# A minibinder at the surface of pyrimidine 5'-nucleotidase

The starting design is a 70-residue minibinder that rests against a pyrimidine 5'-nucleotidase from Betaproteobacteria, using two helices, a loop and a strand. All structures and outcomes described here come from computation, and none from experiment.

Target sequence: MRFLADACFAIQKSKVRPVAWIFDFDNTLFASGREIFPLINEKMTRYIEQHLCVDRDEANRLRKLYWDQYGATMTGLVRHHDIDAEHFLEKTHDIGDLSGFVYRSSRLMQLLRNISGKKFIFSNSPAAYLKEMLKLLGIGRYITDAFSIESTNMNPKPSAIGFRKLLKNHNLNASQCVMVEDSLVNLVTAKRLGMKTVWVARNSKRMSWIDARASHLY

Starting design: MKKAILKFTFKTEKDRKEYRKFVDEVKKYIAVEVLKETKKTVTILVPSDNKMVLYAGIADLPDATRERLN

Co-folded model of the target and the binder:
């Protein structure tokens, strides 16, 4: 078993100590794919059915197509169907009380407390969702800044726009940063910018450009 | 090893050239072979488990499209 903490400590003990850690949130610090993402994806499908007047099969096809092409379904809907990004995010992330889905982890808190350097969240999710999740997880005090989809002016990862904005806002040199992510496409952007890369995936494979791997969060 | 054949189509030759720079950079890390290149297209052979890496190269090229041929 390869836990996230082991991968992060391995990077920290290498020849150059990181100044900053940039964490994806969903499926990287919290297992959002279990209960939260199914609810959001259903609301996305319903939103597309209603606003584009298509059946469920076509709505699901577009949702997946735009996610595959742009890294976020919202981007394709905005670009190709003139969907209002803020309205889409509001309607698709209205999934009720999050406290029933969230559990605190002493291992996550221990990881964040024990790695050195500044810790950032960089997520394609909305700011309101991230704020509530960080509150419920009790980890906000370890986080220097949380970059949401709004923080990037609606330019989600793997676009380099948000990466560069985060680096600029915090006077960070990419070569002193570690990107921790579950998505290979997002890690490619991080690597191209000069960051070290940690890949979190259950079936992660060895790749020469991935500096460390983890198969488990906690 | 299972391989994917990916065709990328671009609106302009400028975009295709920009994507080709990305492919040349990625070749340093993964096994990629350019099978065919035209003014507005690039066709690439890549291990299937690395195909998402090549999709990352069109993230900032919104008029680009991709198609798996196999």
């Amino acid at each position: 078993m390869r836990f996230l903490a082991d991968a992060c400590f391995a990077i920290q003990k290498s020849k150059v100590r990181p100044v900053a850690w940039i964490f994806d949130f969903d499926n990287t610090l919290f297992a959002s794919g279990r209960e939260i993402f199914p609810l959001i994806n259903e609301k996305m499908t319903r939103y597309i059915e209603q606003h584009l007047c298509v059946d469920r099969d076509e709505a699901n096809r577009l949702r997946k197509l735009y996610w595959d092409q742009y890294g976020a379904t919202m981007t394709g809907l905005v670009r190709h169907h003139d969907i209002d990004a803020e309205h889409f995010l509001e309607k698709t992330h209205d999934i009720g009380d999050l406290s029933g889905f969230v559990y605190r982890s002493s291992r996550l808190m221990q990881l964040l407390r024990n790695i050195s350097g500044k810790k950032f969240i960089f997520s394609n999710s909305p700011a309101a969702y991230l704020k509530e999740m960080l509150k419920l997880l009790g980890i906000g005090r370890y986080i220097t800044d949380a970059f949401s989809i709004e923080s990037t002016n609606m330019n989600p990862k793997p676009s380099a726009i948000g990466f560069r904005k985060l680096l600029k806002n915090h006077n960070l040199n990419a070569s002193q940063c570690v990107m921790v992510e579950d998505s290979l496409v997002n890690l490619v952007t991080a690597k191209r910018l000069g960051m070290k890369t940690v890949w979190v995936a259950r079936n992660s494979k060895r790749m020469s450009w991935i500096d460390a791997r983890a198969s488990h969060l906690y | 090893m299972k391989k994917a054949i990916l065709k990328f189509t671009f609106k302009t030759e400028k975009d295709r050239k920009e994507y080709r720079k990305f492919v040349d950079e990625v070749k340093k890390y993964i096994a990629v072979e350019v099978l065919k290149e035209t003014k507005k297209t690039v066709t690439i052979l890549v291990p299937s488990d690395n195909k998402m890496v090549l999709y990352a190269g069109i993230a900032d090229l919104p008029d680009a499209t991709r198609e798996r041929l196999n």

On the binder's first helix, F22 lies against target V188 and R192, E25 forms a salt bridge with R192, and Y29 meets target W209. The second helix presents M52, V53 and A56 to a nonpolar patch around target V185 and V188. Further along, binder A59 and D60 meet target P158 and S159, while binder R66 reaches target D68.

Each step makes one or more replacements in the incumbent, the best design so far, and is judged against it.

## The second helix and the flanking strand

Step 1 is V53A+R66S. Binder V53 touches target V188 and W209, and R66, on the fourth strand, forms a salt bridge with target D68. Predicted binding is far stronger, and this design becomes the incumbent. A53 only grazes V188, and S66 makes a backbone hydrogen bond to target Q69. The binder shifts, bringing its K51 into a salt bridge with D68, Y55 against D68 and N50 against target M207. Smaller side chains may permit a better seating, but neither replacement can be credited separately.

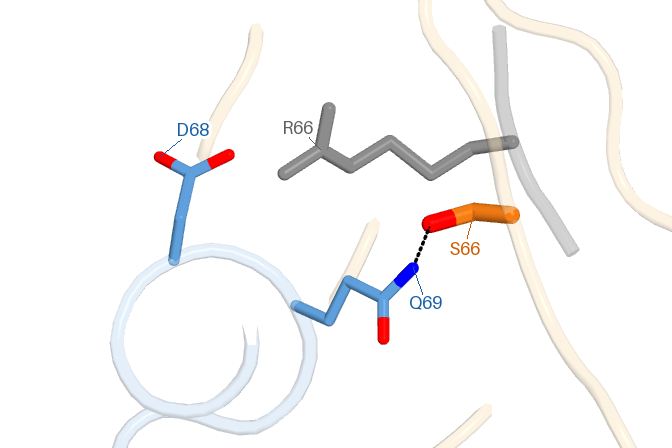
R66S near target D68 and Q69, with the old side chain gray, the new one orange and target residues blue. In every panel, a dashed line is a polar contact in that particular model; the text follows the consensus of the predictions, so the two can differ.

Step 2, S66M, replaces the serine whose backbone bonds to target Q69. The design ranks worse, and serine stays. Methionine keeps the bond and adds side-chain contact with Q69, so the contacts do not explain the decline. A long nonpolar group may be ill suited to this polar edge.

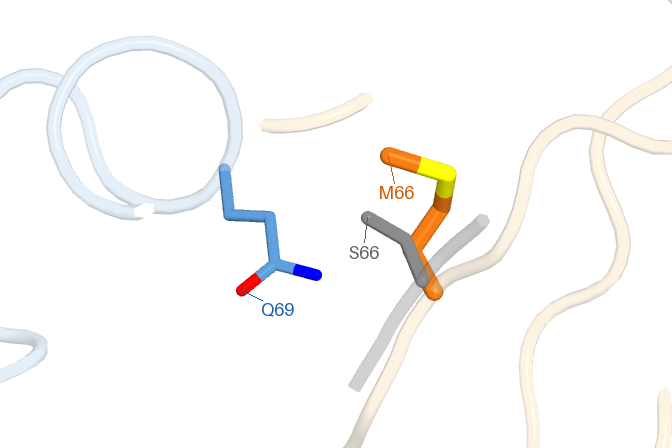
S66M beside target Q69.

## The loops and the ends of the second helix

Step 3 makes L61F in a binder loop, where leucine has a backbone hydrogen bond to target R79. Predicted affinity is far lower, and L61 is retained. The complex cannot be modelled reliably, leaving no new contacts to interpret. The rigid ring might disturb the loop, but that is conjecture.

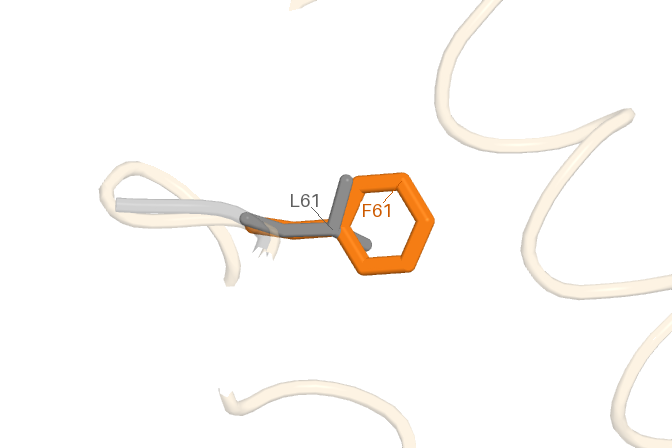
L61F, with no target residue near enough to be drawn.

In step 4, I30L exchanges a loop residue touching target W209 for its isomer. The ranking is about the same, and the incumbent stands. Leucine also reaches W209, suggesting that either branching pattern serves. Contacts made by binder N50, Y55 and L61 disappear at little apparent cost.

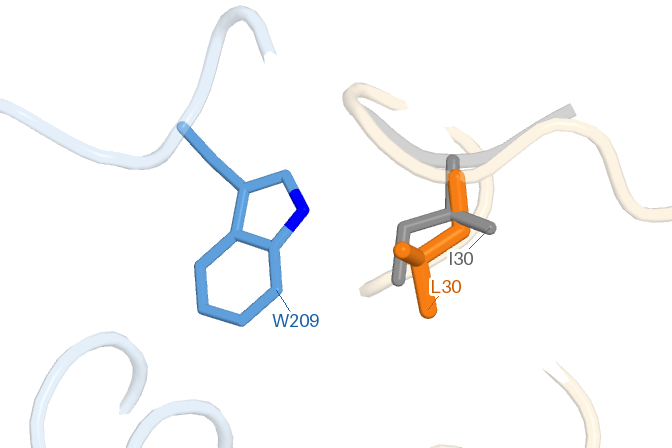
I30L next to target W209.

Step 5 is A59L, at the end of the second helix. The alanine nestles against target P158 and S159 and makes a backbone hydrogen bond to target R79. This variant is a far poorer predicted binder and is set aside. Leucine keeps only the S159 contact, and the binder moves, separating its F22 from target V188 and its I30 from W209. The site probably has too little room for more than a small side chain.

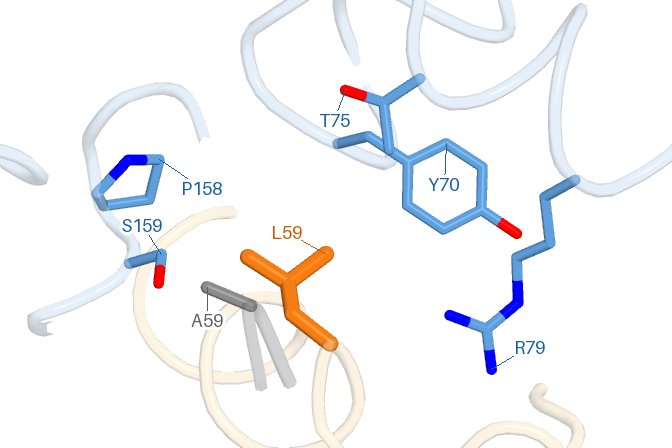
A59L among target Y70, T75, R79, P158 and S159.

Step 6, D49K, reverses the charge of a binder residue that forms a salt bridge with target K205. Predicted binding is essentially unchanged, and D49 remains. The lysine merely brushes target L184 and M207. The bridge seems to contribute little, as is common for ion pairs that compete with water.

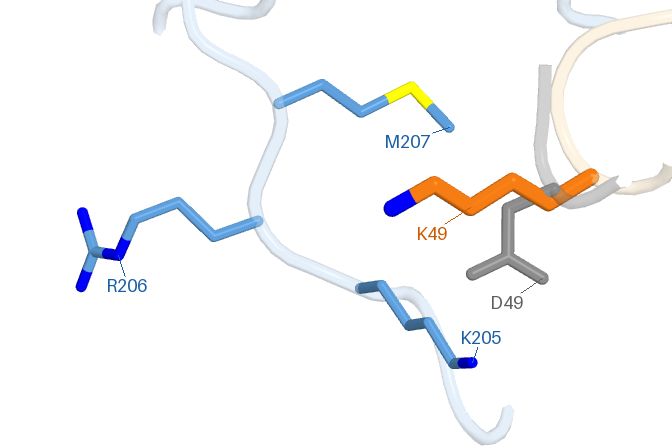
D49K near target K205, R206 and M207.

## The nonpolar patch around target V188

Step 7 makes A53L, where the binder's alanine has only marginal contact with target V188. The result is expected to be a stronger binder and takes over as incumbent. Leucine lies against both target L184 and V188, although binder I30 and N50 lose their contacts. Covering more of this nonpolar patch is the likely benefit.

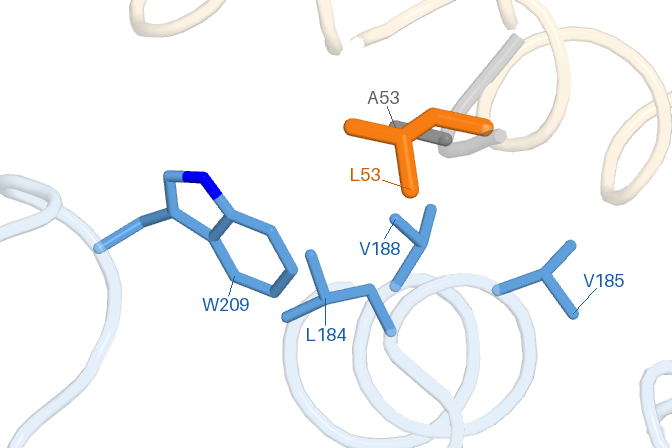
A53L facing target L184, V185, V188 and W209.

In step 8, L53P removes that leucine from between target L184 and V188. Predicted affinity is about level, so leucine is kept. Proline touches both residues and also target W209. Binder I30 regains W209, while F22 and A56 lose V188. Proline often strains a helix, but it may be tolerated here because it lies near the helix's start and still covers the patch.

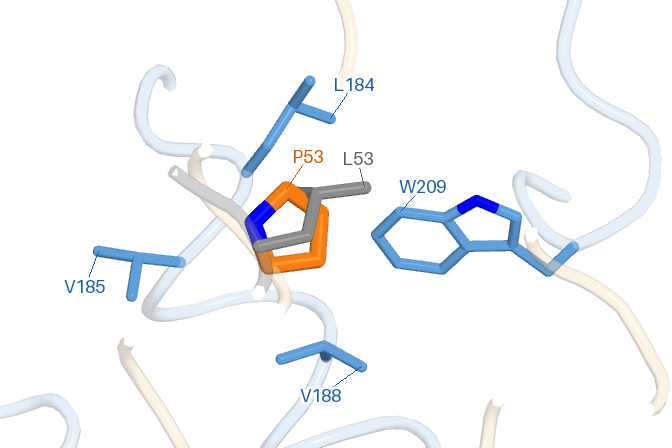
L53P with target L184, V185, V188 and W209.

Step 9 is F22Q, on the first helix, where the binder's ring contacts target V188 and R192. The design ranks far worse and is discarded. Glutamine reaches only R192, and the salt bridge from binder E25 to R192 is lost too. The ring probably both shields V188 and steadies the arginine, tasks for which a flexible polar side chain is poorly equipped.

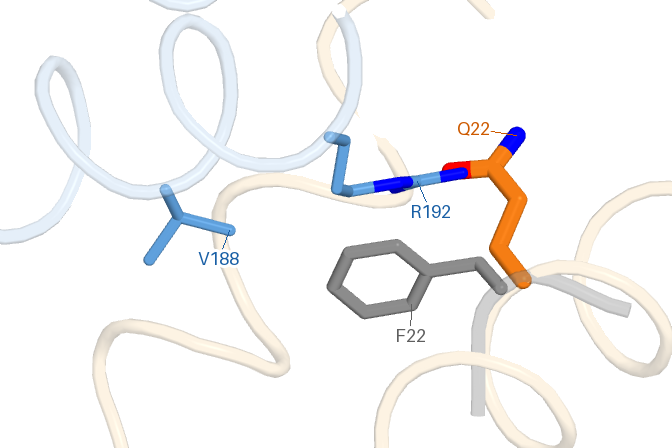
F22Q beside target V188 and R192.

## The pocket beside target D68

Step 10, M52R, changes a binder methionine that rests on target W67 and D68. Predicted binding is stronger, and R52 joins the incumbent. Arginine keeps those contacts, reaches target V185, forms a salt bridge with D68, and hydrogen-bonds to target S183 and the W67 backbone. Elsewhere, binder L53 gains V185 and I58 loses target Y70 and R79. The pocket offers a negative charge and hydrogen-bond acceptors, which plausibly favors a side chain with a polar tip.

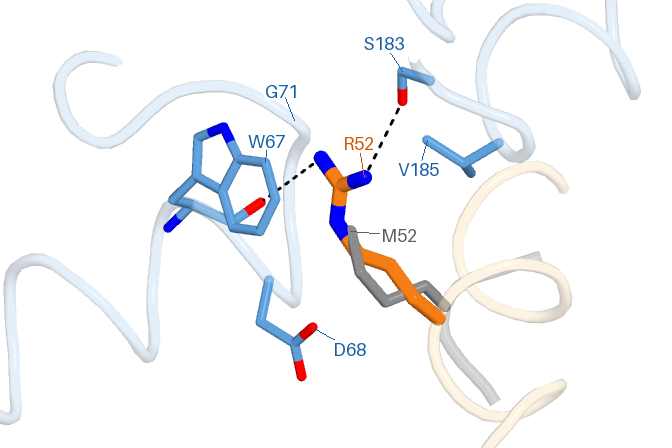
M52R among target W67, D68, G71, S183 and V185.

Step 11 tests R52V, removing the arginine that links target W67, D68, S183 and V185. Predicted affinity is lower, and arginine stays. Valine makes only faint contact with D68 and V185, and the return of binder I58 to target Y70 and R79 does not compensate. Valine appears too short and too nonpolar for the pocket.

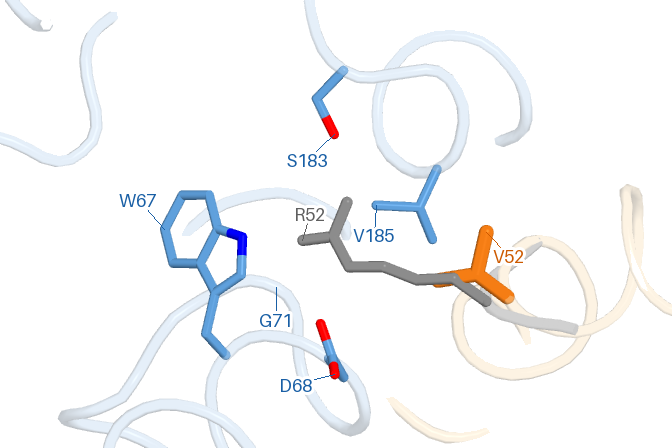
R52V with target W67, D68, G71, S183 and V185.

Step 12 combines Y29R+R52F. Binder Y29 lies against target K191 and W209, while R52 occupies the pocket by target D68. The pair gives a far poorer predicted binder, and neither is adopted. R29 finds no stable partner, and F52 sits instead against target L184, V188, M207 and W209. The binder shifts, losing the F22 contact with V188 and the E25 bridge to target R192. Both sites are disrupted, so the blame cannot be divided.

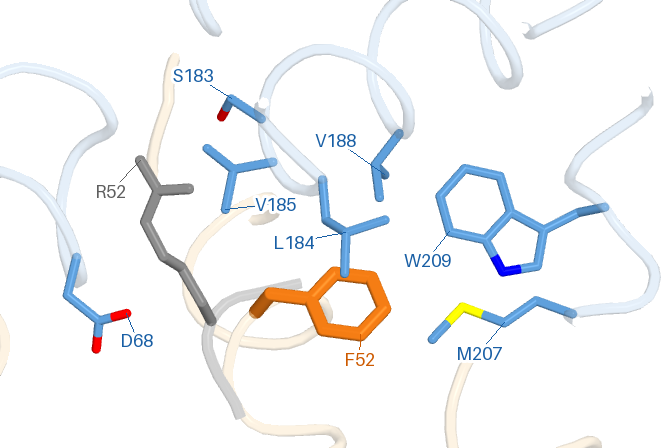
R52F with target D68, S183, L184, V185, V188, M207 and W209.

Step 13 is R52H, again replacing the arginine bonded to target W67, D68 and S183. It ranks about equally, and the incumbent is unchanged. Histidine simply lies against D68, while binder I58 recovers its backbone bond to target R79. Arginine's full network therefore seems dispensable. A fairly large polar group beside D68 may suffice, although the contacts do not fully explain the tie.

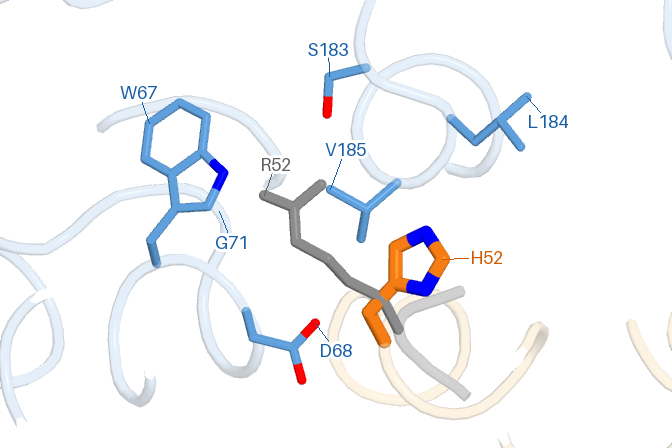
R52H near target W67, D68, G71, S183, L184 and V185.

Step 14, R52M+L53V, restores two starting residues. Binder R52 bonds into the D68 pocket, and L53 covers target L184, V185 and V188. Predicted binding is far weaker, so R52 and L53 remain. Methionine only skims the pocket, valine touches just V188, and binder S66 loses a hydrogen bond to target Q69. Since methionine alongside L53 trailed by less in step 10, the shorter reach of valine probably adds to the loss.

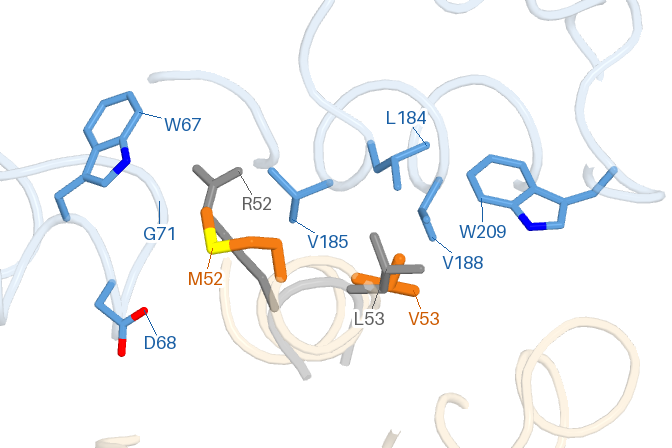
R52M+L53V with target W67, D68, G71, L184, V185, V188 and W209.

## The rim of the interface

Step 15 makes Y55S+S66N. Both binder residues meet target Q69, the tyrosine by contact and the serine by a hydrogen bond. Predicted affinity hardly moves, and the pair is not carried forward. S55 touches target Y70, N66 hydrogen-bonds with Q69, and binder I58 and L61 gain backbone bonds to target R79. This edge seems to accept small polar residues, though the two effects could offset each other.

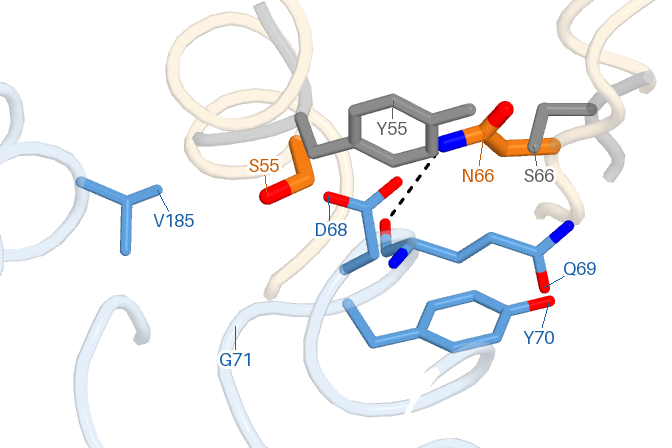
Y55S+S66N near target D68, Q69, Y70, G71 and V185.

In step 16, Y29K replaces the binder tyrosine lying against target K191 and W209. The variant is expected to be a far weaker binder, and tyrosine is retained. Lysine keeps only the W209 contact. It lacks a broad aromatic face and brings positive charge near target K191 and R192, drawbacks that may also apply to arginine in step 12.

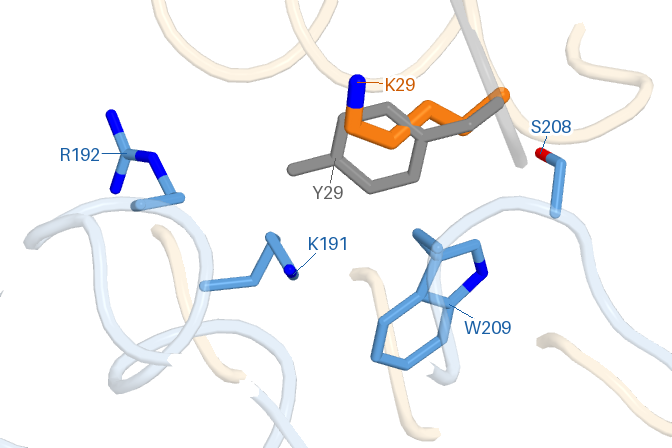
Y29K with target K191, R192, S208 and W209.

## The middle of the second helix

Step 17 is A56K, at a binder alanine that sits against target V188. The design ranks far worse and is dropped. Lysine hydrogen-bonds to target T189 and the P158 backbone, but comes close to the like charge of R192. The binder shifts, F22 leaves V188 and R192, and the bridge from R52 to target D68 breaks. Crowding and repulsion probably outweigh the new bonds.

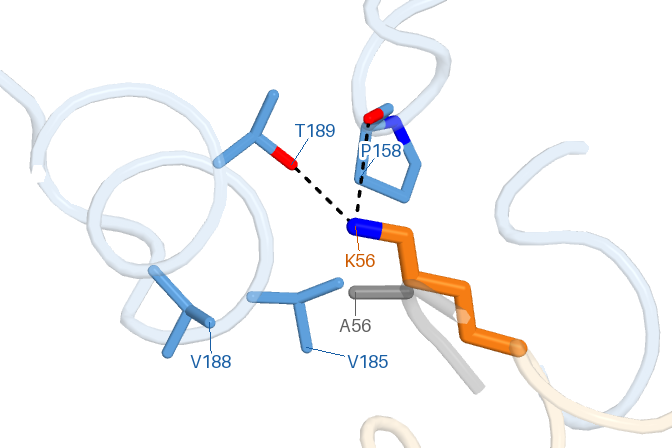
A56K among target P158, V185, V188 and T189.

Step 18 pairs R52V+A56R, changing the binder arginine in the D68 pocket and the alanine on target V188. Predicted binding is far weaker, and the incumbent holds. In a shifted pose, V52 touches target Q69, Y70, P158 and V185, while R56 lies by P158 and hydrogen-bonds to target S159. Binder F22 again loses both partners. R52V is already unfavorable alone, but the resemblance to step 17 suggests that a long basic residue at 56 also displaces the binder.

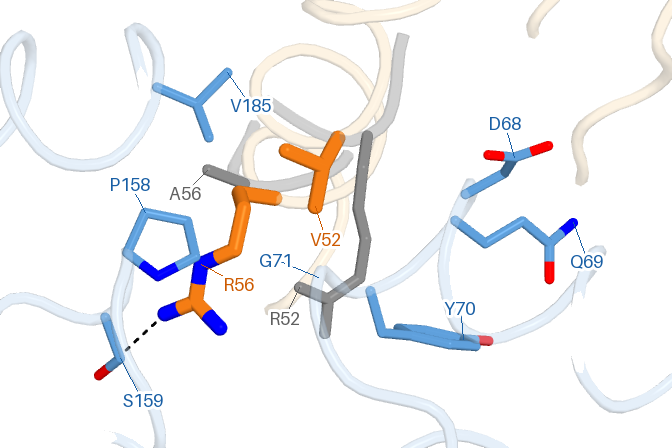
R52V+A56R, with the old binder overlaid on the new pose, beside target D68, Q69, Y70, G71, P158, S159 and V185.

## What the target asks of a binder

The best design is the incumbent from step 10, which differs from the start by M52R+V53L+R66S. It ranks far better than the starting design, and its interface is modelled with confidence.

Final design: MKKAILKFTFKTEKDRKEYRKFVDEVKKYIAVEVLKETKKTVTILVPSDNKRLLYAGIADLPDATSERLN

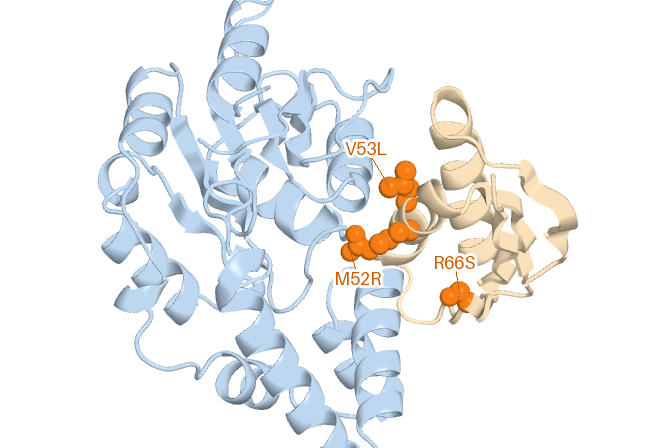
The whole final complex, with the target pale blue, the binder pale orange and side chains that differ from the start as orange spheres.

The predictions favor aromatic residues on the binder's first helix: F22 over target V188 and R192, and Y29 against target K191 and W209. On the second helix, they favor a nonpolar residue at 53 that reaches both target L184 and V188, with leucine and proline about equal. Position 52 does best with arginine or histidine beside target D68, and alanine at 56 and 59 appears to let the helix sit close.

The edges are more permissive. Binder 30 accepts leucine, and 49 tolerates a reversed charge. Position 66 suits serine next to target Q69, or asparagine when paired with S55, more than methionine.

The predictions argue against giving up the rings at 22 and 29, placing long basic residues at 56, enlarging 59, or putting valine at 52 or phenylalanine at 61. New hydrogen bonds appear to be a poor trade when they displace the binder from the patch around target V188.